The binder covers a surface made of a helical stretch, the edge of a strand and the largely looped C-terminal tail of its target, a DUF6968 domain-containing protein from Phenylobacterium. The binder is a nanobody (VHH), numbered sequentially along its chain rather than by an antibody scheme. Every structure here, and every gain, loss or tie, is a computational estimate rather than a measurement.

Target sequence: MIILERTFNSDGGDSILLEVSKPEPDEADFRCSFRLIRPDGVREGYAMGVDSLQALLLALQKAHINLLAYRRDSGRQVQWLEMQDLGLPLPPYVTASDFDALPD

Starting nanobody: QVQLVESGGGSVQAGGSLRLSCAASGNTSSLHFMGWFRQGPGKEREGVASIMLEFDVTYYTDSVKGRFTISQDNAKNTIYLQMNSLKPEDTAMYFCAGVPKSLGGSPRIERYVYWGRGTQVTVSS

A model of the two together, with the target as the first chain:
């Protein structure tokens, strides 16, 4: 069951749709699934948390990082409301500029 | 403290394949990146491939893209480097390295704190 959505703009009038599903119990933890519907196909993922809120927050972080990696690897535009900032959370040890750096 | 142990090096003819492994032990939950570096004779150490462990995001130097694949097995705290279509210029000592979450950031060489002893890869023409 999809509970959250966001559309991101890409090149040539294309778009990327983020769909986040309701966190569900999974054994002792919670699983929150998401998918990114991109011009090149669908990318699915999930995160596990100790409760439904943590699972959701971690799924949003993972979706954000996937979008930043996609932007780096494809060279395509990925924006929200014409901004480079996609309005999604990140872990404290990751920044968006980390995806612009090349390995030494 | 994290310890890194490489294996899987050896000699192979050009066009061949090798798979390197790097097992991590100790405080492995503190790791942000693991990766592979190499140093050929008379050359500076250079990055080859790295992986952001929690998110499975990878980085490759241009000369190995399409030929090498970095991957991980979280249950074993191990990363792999599948090296295909090997060339004589890939001959080098290959090092496994790690970046802690406390440093964060991108997989730049100066952020790598943990280093293995290396494993030799030799590609003959």
């Amino acid at each position: 069951m999809i509970i959250l959505e966001r559309t991101f703009n890409s090149d040539g009038g294309d778009s990327i749709l983020l769909e986040v599903s309701k966190p569900e119990p999974d054994e002792a933890d919670f699983r929150c699934s998401f998918r990114l519907i991109r011009p090149d196909g669908v990318r699915e993922g999930y995160a596990m948390g100790v409760d439904s809120l943590q699972a959701l927050l971690l799924a949003l972080q993972k979706a954000h990082i996937n979008l930043l990696a996609y932007r780096r690897d494809s060279g395509r535009q990925v924006q929200w409301l014409e901004m480079q900032d996609l309005g999604l959370p990140l872990p404290p040890y990751v920044t968006a500029s980390d995806f612009d750096a090349l390995p030494d | 403290q994290v310890q890194l142990v490489e294996s899987g090096g050896g000699s192979v003819q050009a066009g061949g394949s090798l798979r390197l492994s790097c097992a991590a032990s100790g405080n492995t939950s503190s790791l942000h990146f693991m990766g592979w570096f190499r140093q050929g004779p008379g050359k500076e150490r250079e990055g080859v491939a790295s992986i952001m462990l929690e998110f499975d995001v990878t980085y490759y130097t241009d000369s190995v893209k399409g030929r090498f694949t970095i991957s991980q097995d979280n249950a074993k705290n191990t990363i792999y480097l599948q090296m295909n279509s090997l060339k004589p210029e890939d001959t080098a000592m290959y090092f496994c390295a790690g970046v802690p979450k406390s440093l964060g950031g991108s997989p730049r060489i100066e952020r790598y704190v943990y280093w293995g002893r290396g494993t030799q890869v030799t590609v003959s023409s």

At the start, the nanobody's CDR2 lies along the target helix spanning Lys62 to Arg72 and reaches the tail, while all three CDRs meet the target's Tyr93. Each candidate is made from the best design so far, the baseline, and compared with it.

Y59E replaces a CDR2 tyrosine that hydrogen-bonds to the target's Arg72 and Asp98 backbone and rests against Arg72 and Pro103. Computed binding goes down, and the mutation is dropped. No reliable pose emerges. Glutamate could in principle pair with Arg72, but it probably cannot replace the ring's surface and reach.

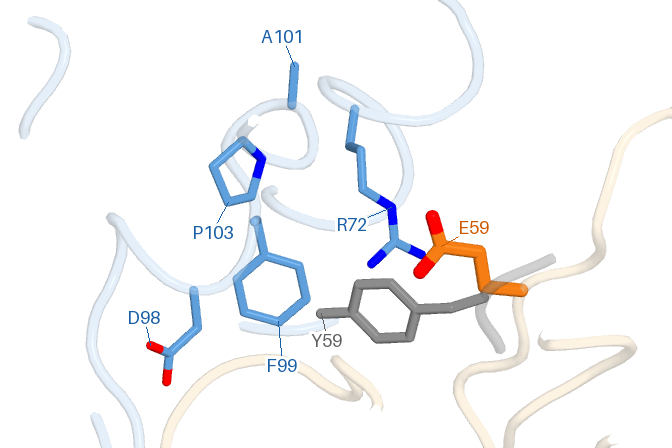
Y59E near target Arg72, Asp98 and Pro103, with the old side chain gray, the new one orange and target residues blue. Each close-up shows one of several predicted models, with close polar atoms joined by dashes; the text follows the consensus of the predictions, so the two can differ.

H32K changes a CDR1 histidine that lies against the target's Tyr93. It is predicted to strengthen binding and enters the baseline. In a shifted pose, the lysine still leans on Tyr93, hydrogen-bonds to its backbone and forms a salt bridge with the target's Asp98. Its long chain seems to supply both nonpolar contact and polar reach.

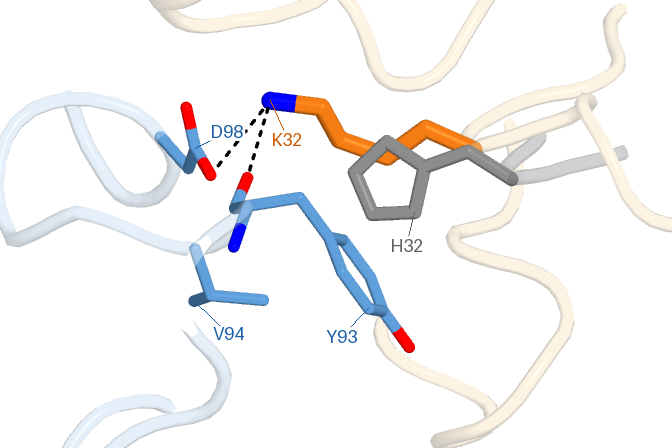
H32K with target Tyr93, Val94 and Asp98.

K32L and F33Y come together, replacing that lysine and a neighboring phenylalanine that only grazes the target's Asp98. The candidate scores far above the baseline, and both mutations are carried forward. Leu32 sits against Tyr93, while Tyr33 finds no lasting partner. The pose moves again: the binder's Met52 gains contact with Ile65 and Val94 and its Asp56 backbone bonds to Arg43, while Thr58 and Tyr59 lose contacts with Arg72. Better nonpolar packing may outweigh the lost salt bridge, though neither mutation can take the credit alone.

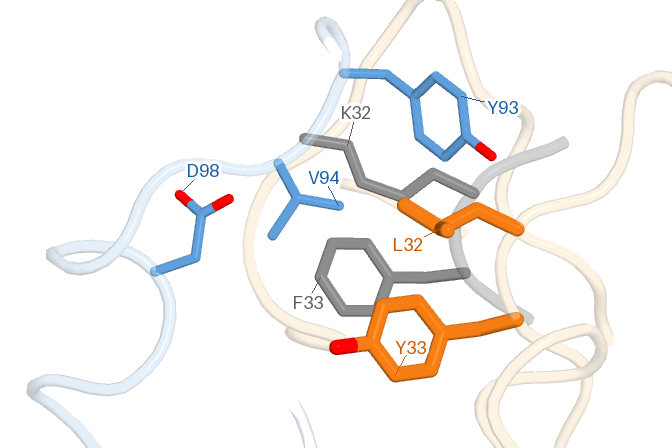
K32L and F33Y with target Tyr93, Val94 and Asp98.

G105E and S106P alter two CDR3 residues that just brush the target's Asp98. Computed binding goes down sharply, so neither is kept. The new residues only skim the tail around Thr95, and the pose shifts, pulling the binder's Val57 off Asn66 and Ala69. Replacing glycine and adding proline both restrict the backbone, which may reshape the loop.

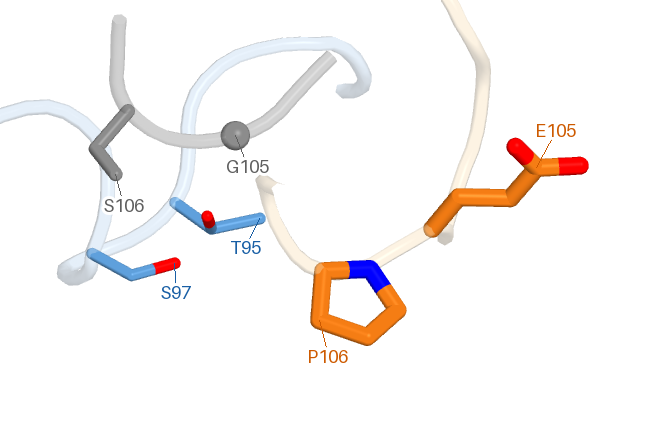
G105E and S106P near target Thr95 and Ser97, with the old binder laid onto the new pose.

Y59R replaces the binder's Tyr59, which now rests on the target's Leu102 and Pro103. It is predicted to be very harmful and is set aside. The arginine touches Pro103 but also lies against the target's Arg72, bringing positive charges together. The binder's Pro107 and Ile109 lose their backbone hydrogen bonds to the target's Asp104. Repulsion probably compounds the loss of the tyrosine's fit.

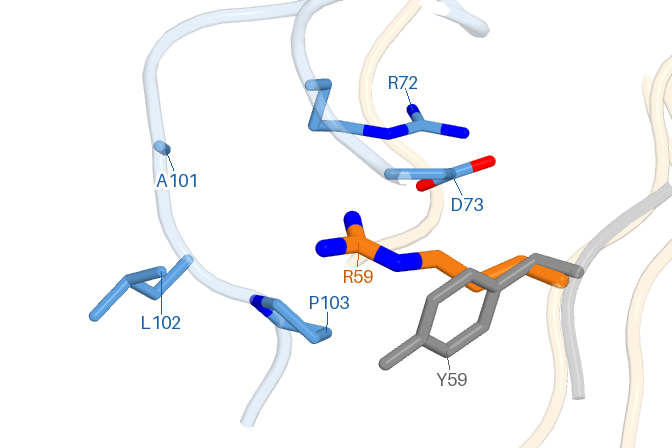
Y59R with target Arg72, Leu102 and Pro103.

F55N swaps out a CDR2 phenylalanine nestled against the target's Lys62, Ile65 and Pro91. The candidate scores far below the baseline, which stands. The complex has no dependable pose, suggesting that a small polar amide cannot cover the patch the ring occupies.

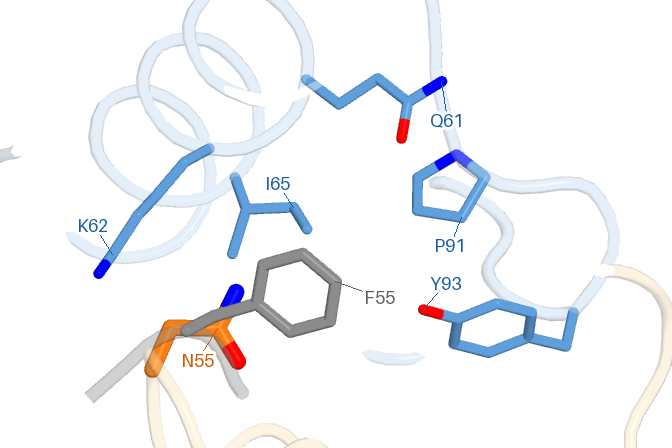
F55N with target Lys62, Ile65 and Pro91.

V57T and K101M change a CDR2 valine lying on the target's Asn66 and Ala69 and a CDR3 lysine lying on its Tyr93. The pair is computed to be strongly unfavorable and is discarded. Here too the pose is uncertain. Threonine puts a hydroxyl where a methyl was and methionine removes a charge, and either could be responsible.

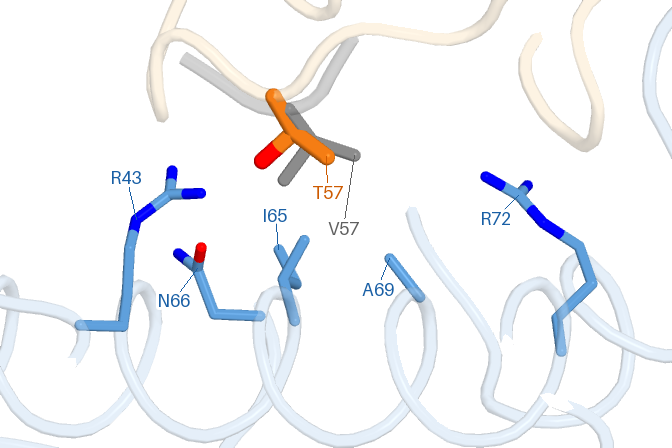
V57T near target Asn66 and Ala69, with the variant laid onto the earlier design's pose.

F55E puts an acid in place of the ring that meets the target's Lys62, Ile65 and Pro91. It is predicted to weaken binding greatly, so Phe55 stays. Glutamate still touches Lys62 and Ile65, but misses Pro91 and forms no salt bridge with the lysine. The binder's Met52 also comes away from Val94 and Phe99. The patch appears to need a broad ring more than an opposite charge.

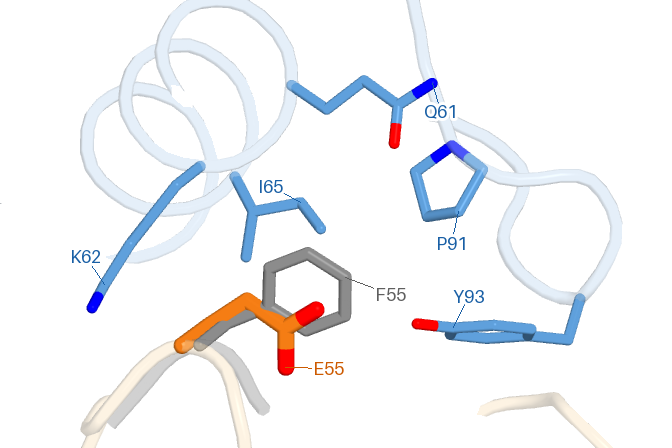
F55E with target Lys62, Ile65 and Pro91.

Y59F removes only the hydroxyl from the binder tyrosine on the target's Leu102 and Pro103. Computed binding goes down steeply, and the tyrosine is retained. Phenylalanine keeps Leu102 but loses Pro103, and the backbone bond between the binder's Pro107 and Asp104 disappears. The hydroxyl may help seat the tail, but it has no evident hydrogen bond in this baseline, so the contacts do not fully explain so large a drop.

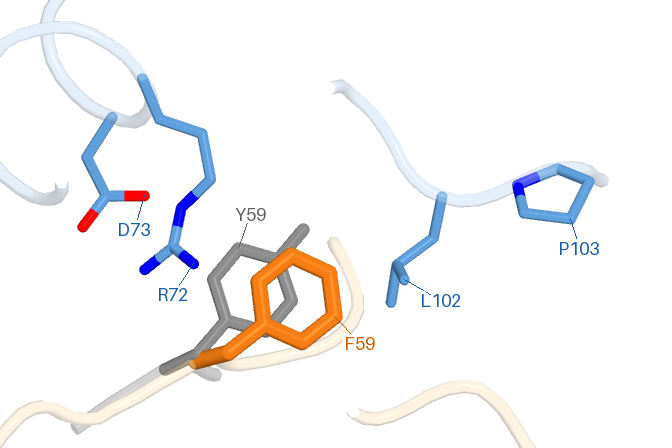
Y59F with target Arg72, Leu102 and Pro103.

S106R and R108E replace a CDR3 serine at the fringe of the target's Asp98 and an arginine lying against its Asp104. Together they score far below the baseline and go no further. Arg106 contacts Asp98 and bonds to the Asp100 backbone, but Glu108 has no stable partner, and the binder's Tyr59 and Pro107 both leave Pro103. An acid near the target's acidic end is a plausible cause, although the two effects cannot be separated.

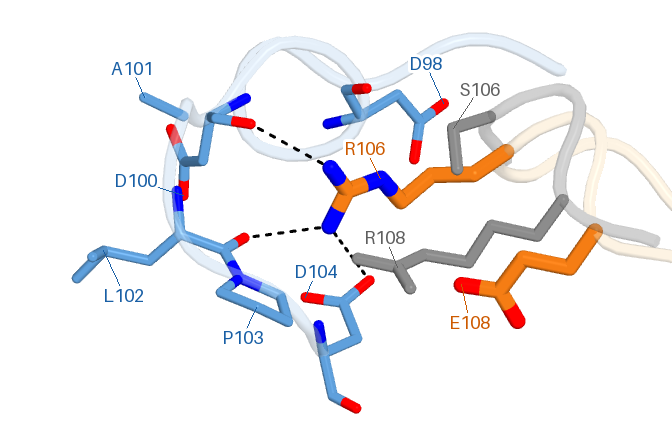
S106R and R108E with target Asp98, Asp100, Pro103 and Asp104.

Y59V puts a short branched side chain where the binder's tyrosine spans the target's Leu102 and Pro103. The mutation is predicted to be harmful and is not adopted. Valine reaches only Pro103, and the backbone bonds from the binder's Pro107 and Ile109 to Asp104 are lost. Tyrosine's particular shape seems to hold the tail where CDR3 can meet it.

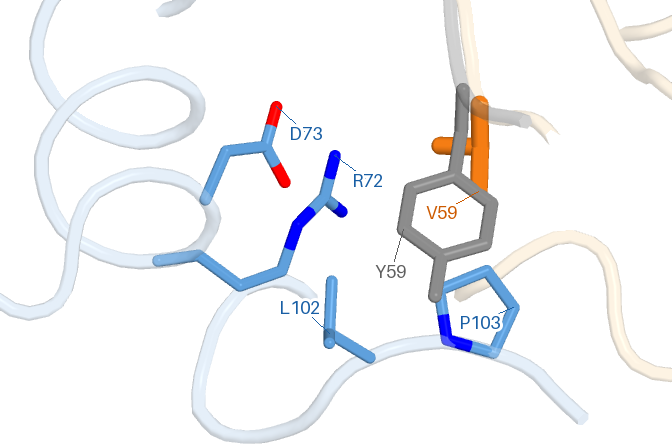
Y59V with target Leu102 and Pro103.

Y59E and G105K replace the same tyrosine on the target's Leu102 and Pro103 and the CDR3 glycine beside its Asp98. The combination is computed to be highly unfavorable, leaving the baseline as it is. Lys105 settles against Asp98, but Glu59 hardly reaches Arg72, and the same backbone bonds to Asp104 are lost. This resembles the single substitutions at position 59, though the lysine may contribute.

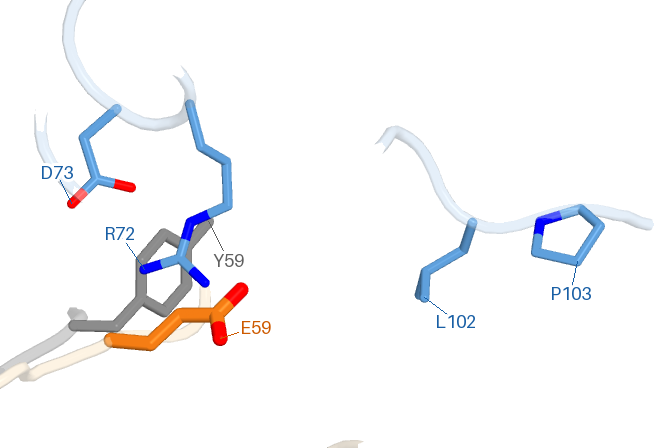
Y59E with target Arg72, Leu102 and Pro103.

L32V shortens the CDR1 leucine that rests on the target's Tyr93. It is predicted to be harmless, scoring about level with the baseline, which keeps leucine. Valine maintains the contact, and the binder's Gly105 gains a backbone bond to Tyr93. Either branched nonpolar side chain apparently suits this ring.

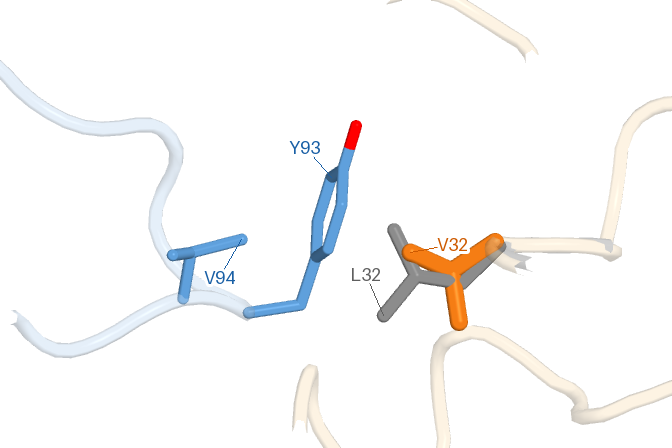
L32V with target Tyr93 and Val94.

D56H changes a CDR2 aspartate whose backbone hydrogen-bonds to the target's Arg43. Computed binding goes down a long way, and aspartate remains. Histidine keeps that bond, so the contacts offer no direct explanation. Losing a negative charge near the target's Arg43 and Lys62 is one possibility.

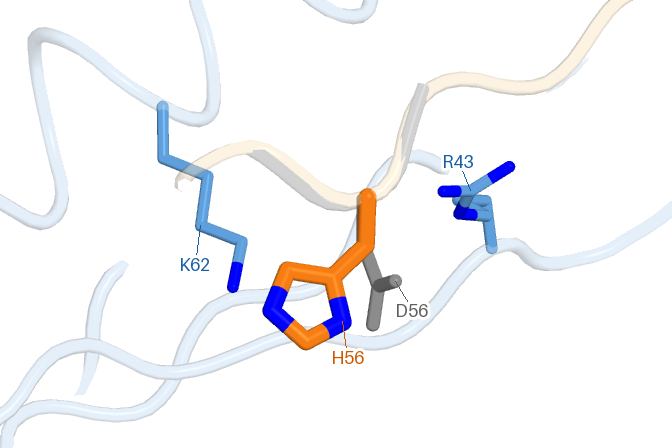
D56H with target Arg43 and Lys62.

F55Y adds a hydroxyl to the binder ring that sits on the target's Lys62, Ile65 and Pro91. The candidate scores above the baseline and replaces it. Tyrosine stays against Lys62 and Ile65 and trades the Pro91 contact for a hydrogen bond to the target's Tyr93. The likely benefit is a polar link gained while most of the aromatic packing survives.

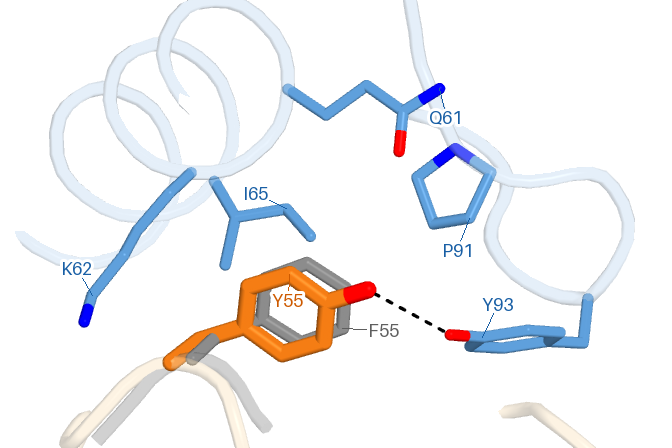
F55Y with target Lys62, Ile65, Pro91 and Tyr93.

L32H and I109E replace the leucine on the target's Tyr93 and a CDR3 isoleucine whose backbone bonds to its Asp104. They are predicted to weaken binding severely and are both left out. His32 still meets Tyr93, but Glu109 makes no consistent contact, and the binder's Pro107 also loses its bond to Asp104. A more polar partner for Tyr93, an acid near Asp104, or both could account for this.

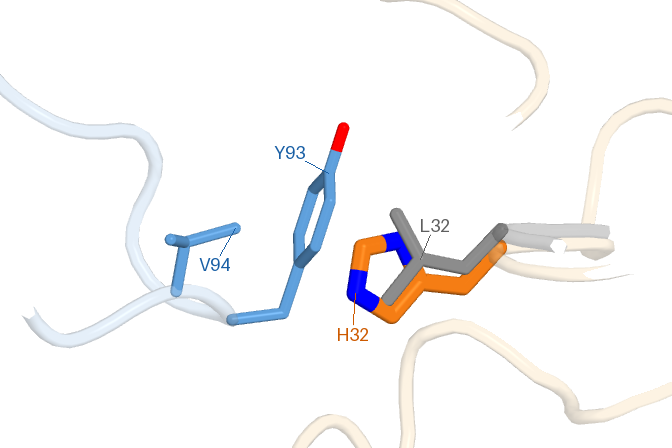
L32H with target Tyr93 and Val94.

Y55L exchanges the binder tyrosine that lies on the target's Lys62 and Ile65 and bonds to its Tyr93. The change is computed to be very unfavorable, and Tyr55 stays. No trustworthy pose is found. Since leucine is nonpolar yet fares poorly, as asparagine and glutamate do, the site probably needs a ring's size and flatness.

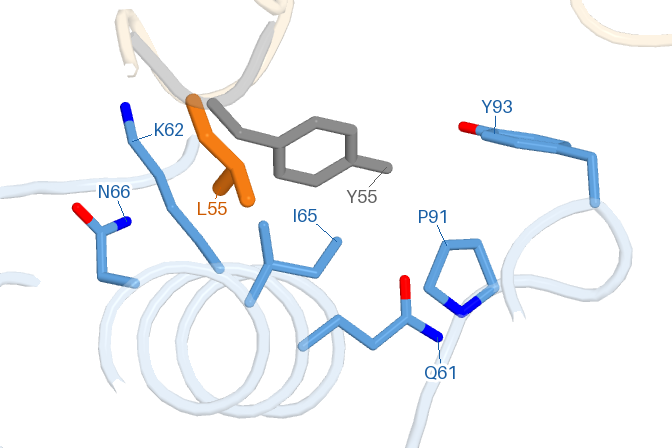
Y55L near target Lys62, Ile65 and Tyr93, with the variant laid onto the earlier design's pose.

L32S puts a small polar residue in place of the leucine against the target's Tyr93. This candidate scores far below the baseline and is dropped. Serine still touches Tyr93, but the binder's Tyr55 loses its hydrogen bond to that residue, Met52 leaves Phe99, and Pro107 loses its bond to Asp104. Serine likely offers too little nonpolar surface to steady Tyr93 and the tail beyond it.

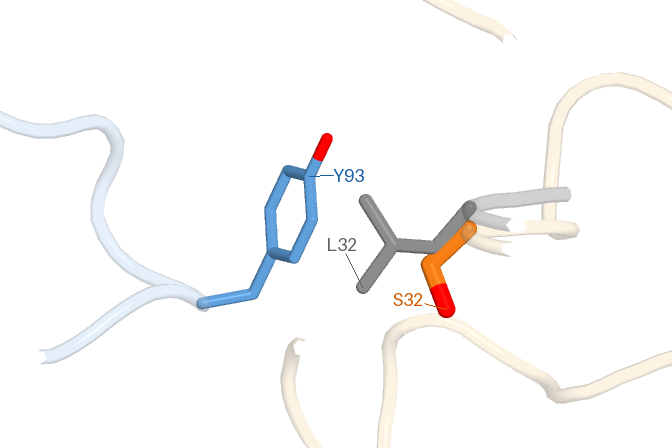
L32S with target Tyr93.

The best design overall is the F55Y candidate, which differs from the start by H32L, F33Y and F55Y. It scores far above the starting nanobody, and its interface is predicted with confidence.

Final nanobody: QVQLVESGGGSVQAGGSLRLSCAASGNTSSLLYMGWFRQGPGKEREGVASIMLEYDVTYYTDSVKGRFTISQDNAKNTIYLQMNSLKPEDTAMYFCAGVPKSLGGSPRIERYVYWGRGTQVTVSS

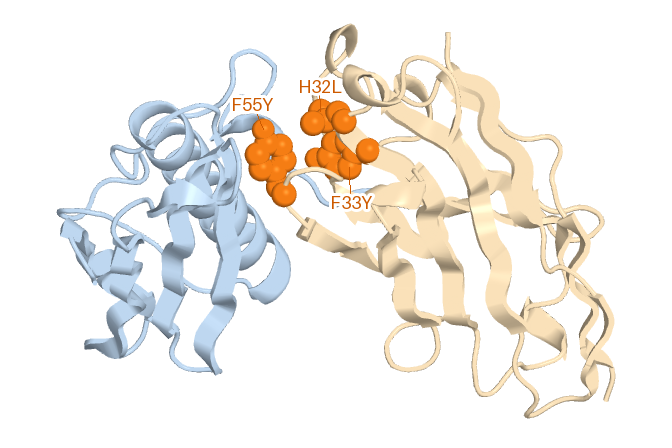
The whole final complex, with the target pale blue, the binder pale orange and side chains that differ from the start as orange spheres.

On the target's helix, the predictions favor an aromatic residue at binder position 55 against Lys62 and Ile65, preferably tyrosine, which also bonds to Tyr93. They favor keeping Asp56, which in the final model bonds to Arg43 and forms a salt bridge with Lys62. The binder's Met52 covers Ile65 and Phe99, and its Val57 covers Asn66 and Ala69, though neither is tested alone.

Around the target's Tyr93, the predictions favor leucine or valine at binder position 32, with Glu54 and Lys101 also in contact. Tyr33 is carried along, but its own contribution is unknown. At the end of the tail, they favor tyrosine specifically at position 59, over Leu102 and Pro103, and a CDR3 that holds Asp104 through the backbones of Pro107 and Ile109 and a salt bridge from Arg108.

The predictions argue against losing the ring at binder position 55, serine at 32, histidine at 56, and every tested replacement at 59, even phenylalanine. Adding acids to CDR3 near the target's acidic tail also looks unfavorable, though that evidence comes only from paired mutations.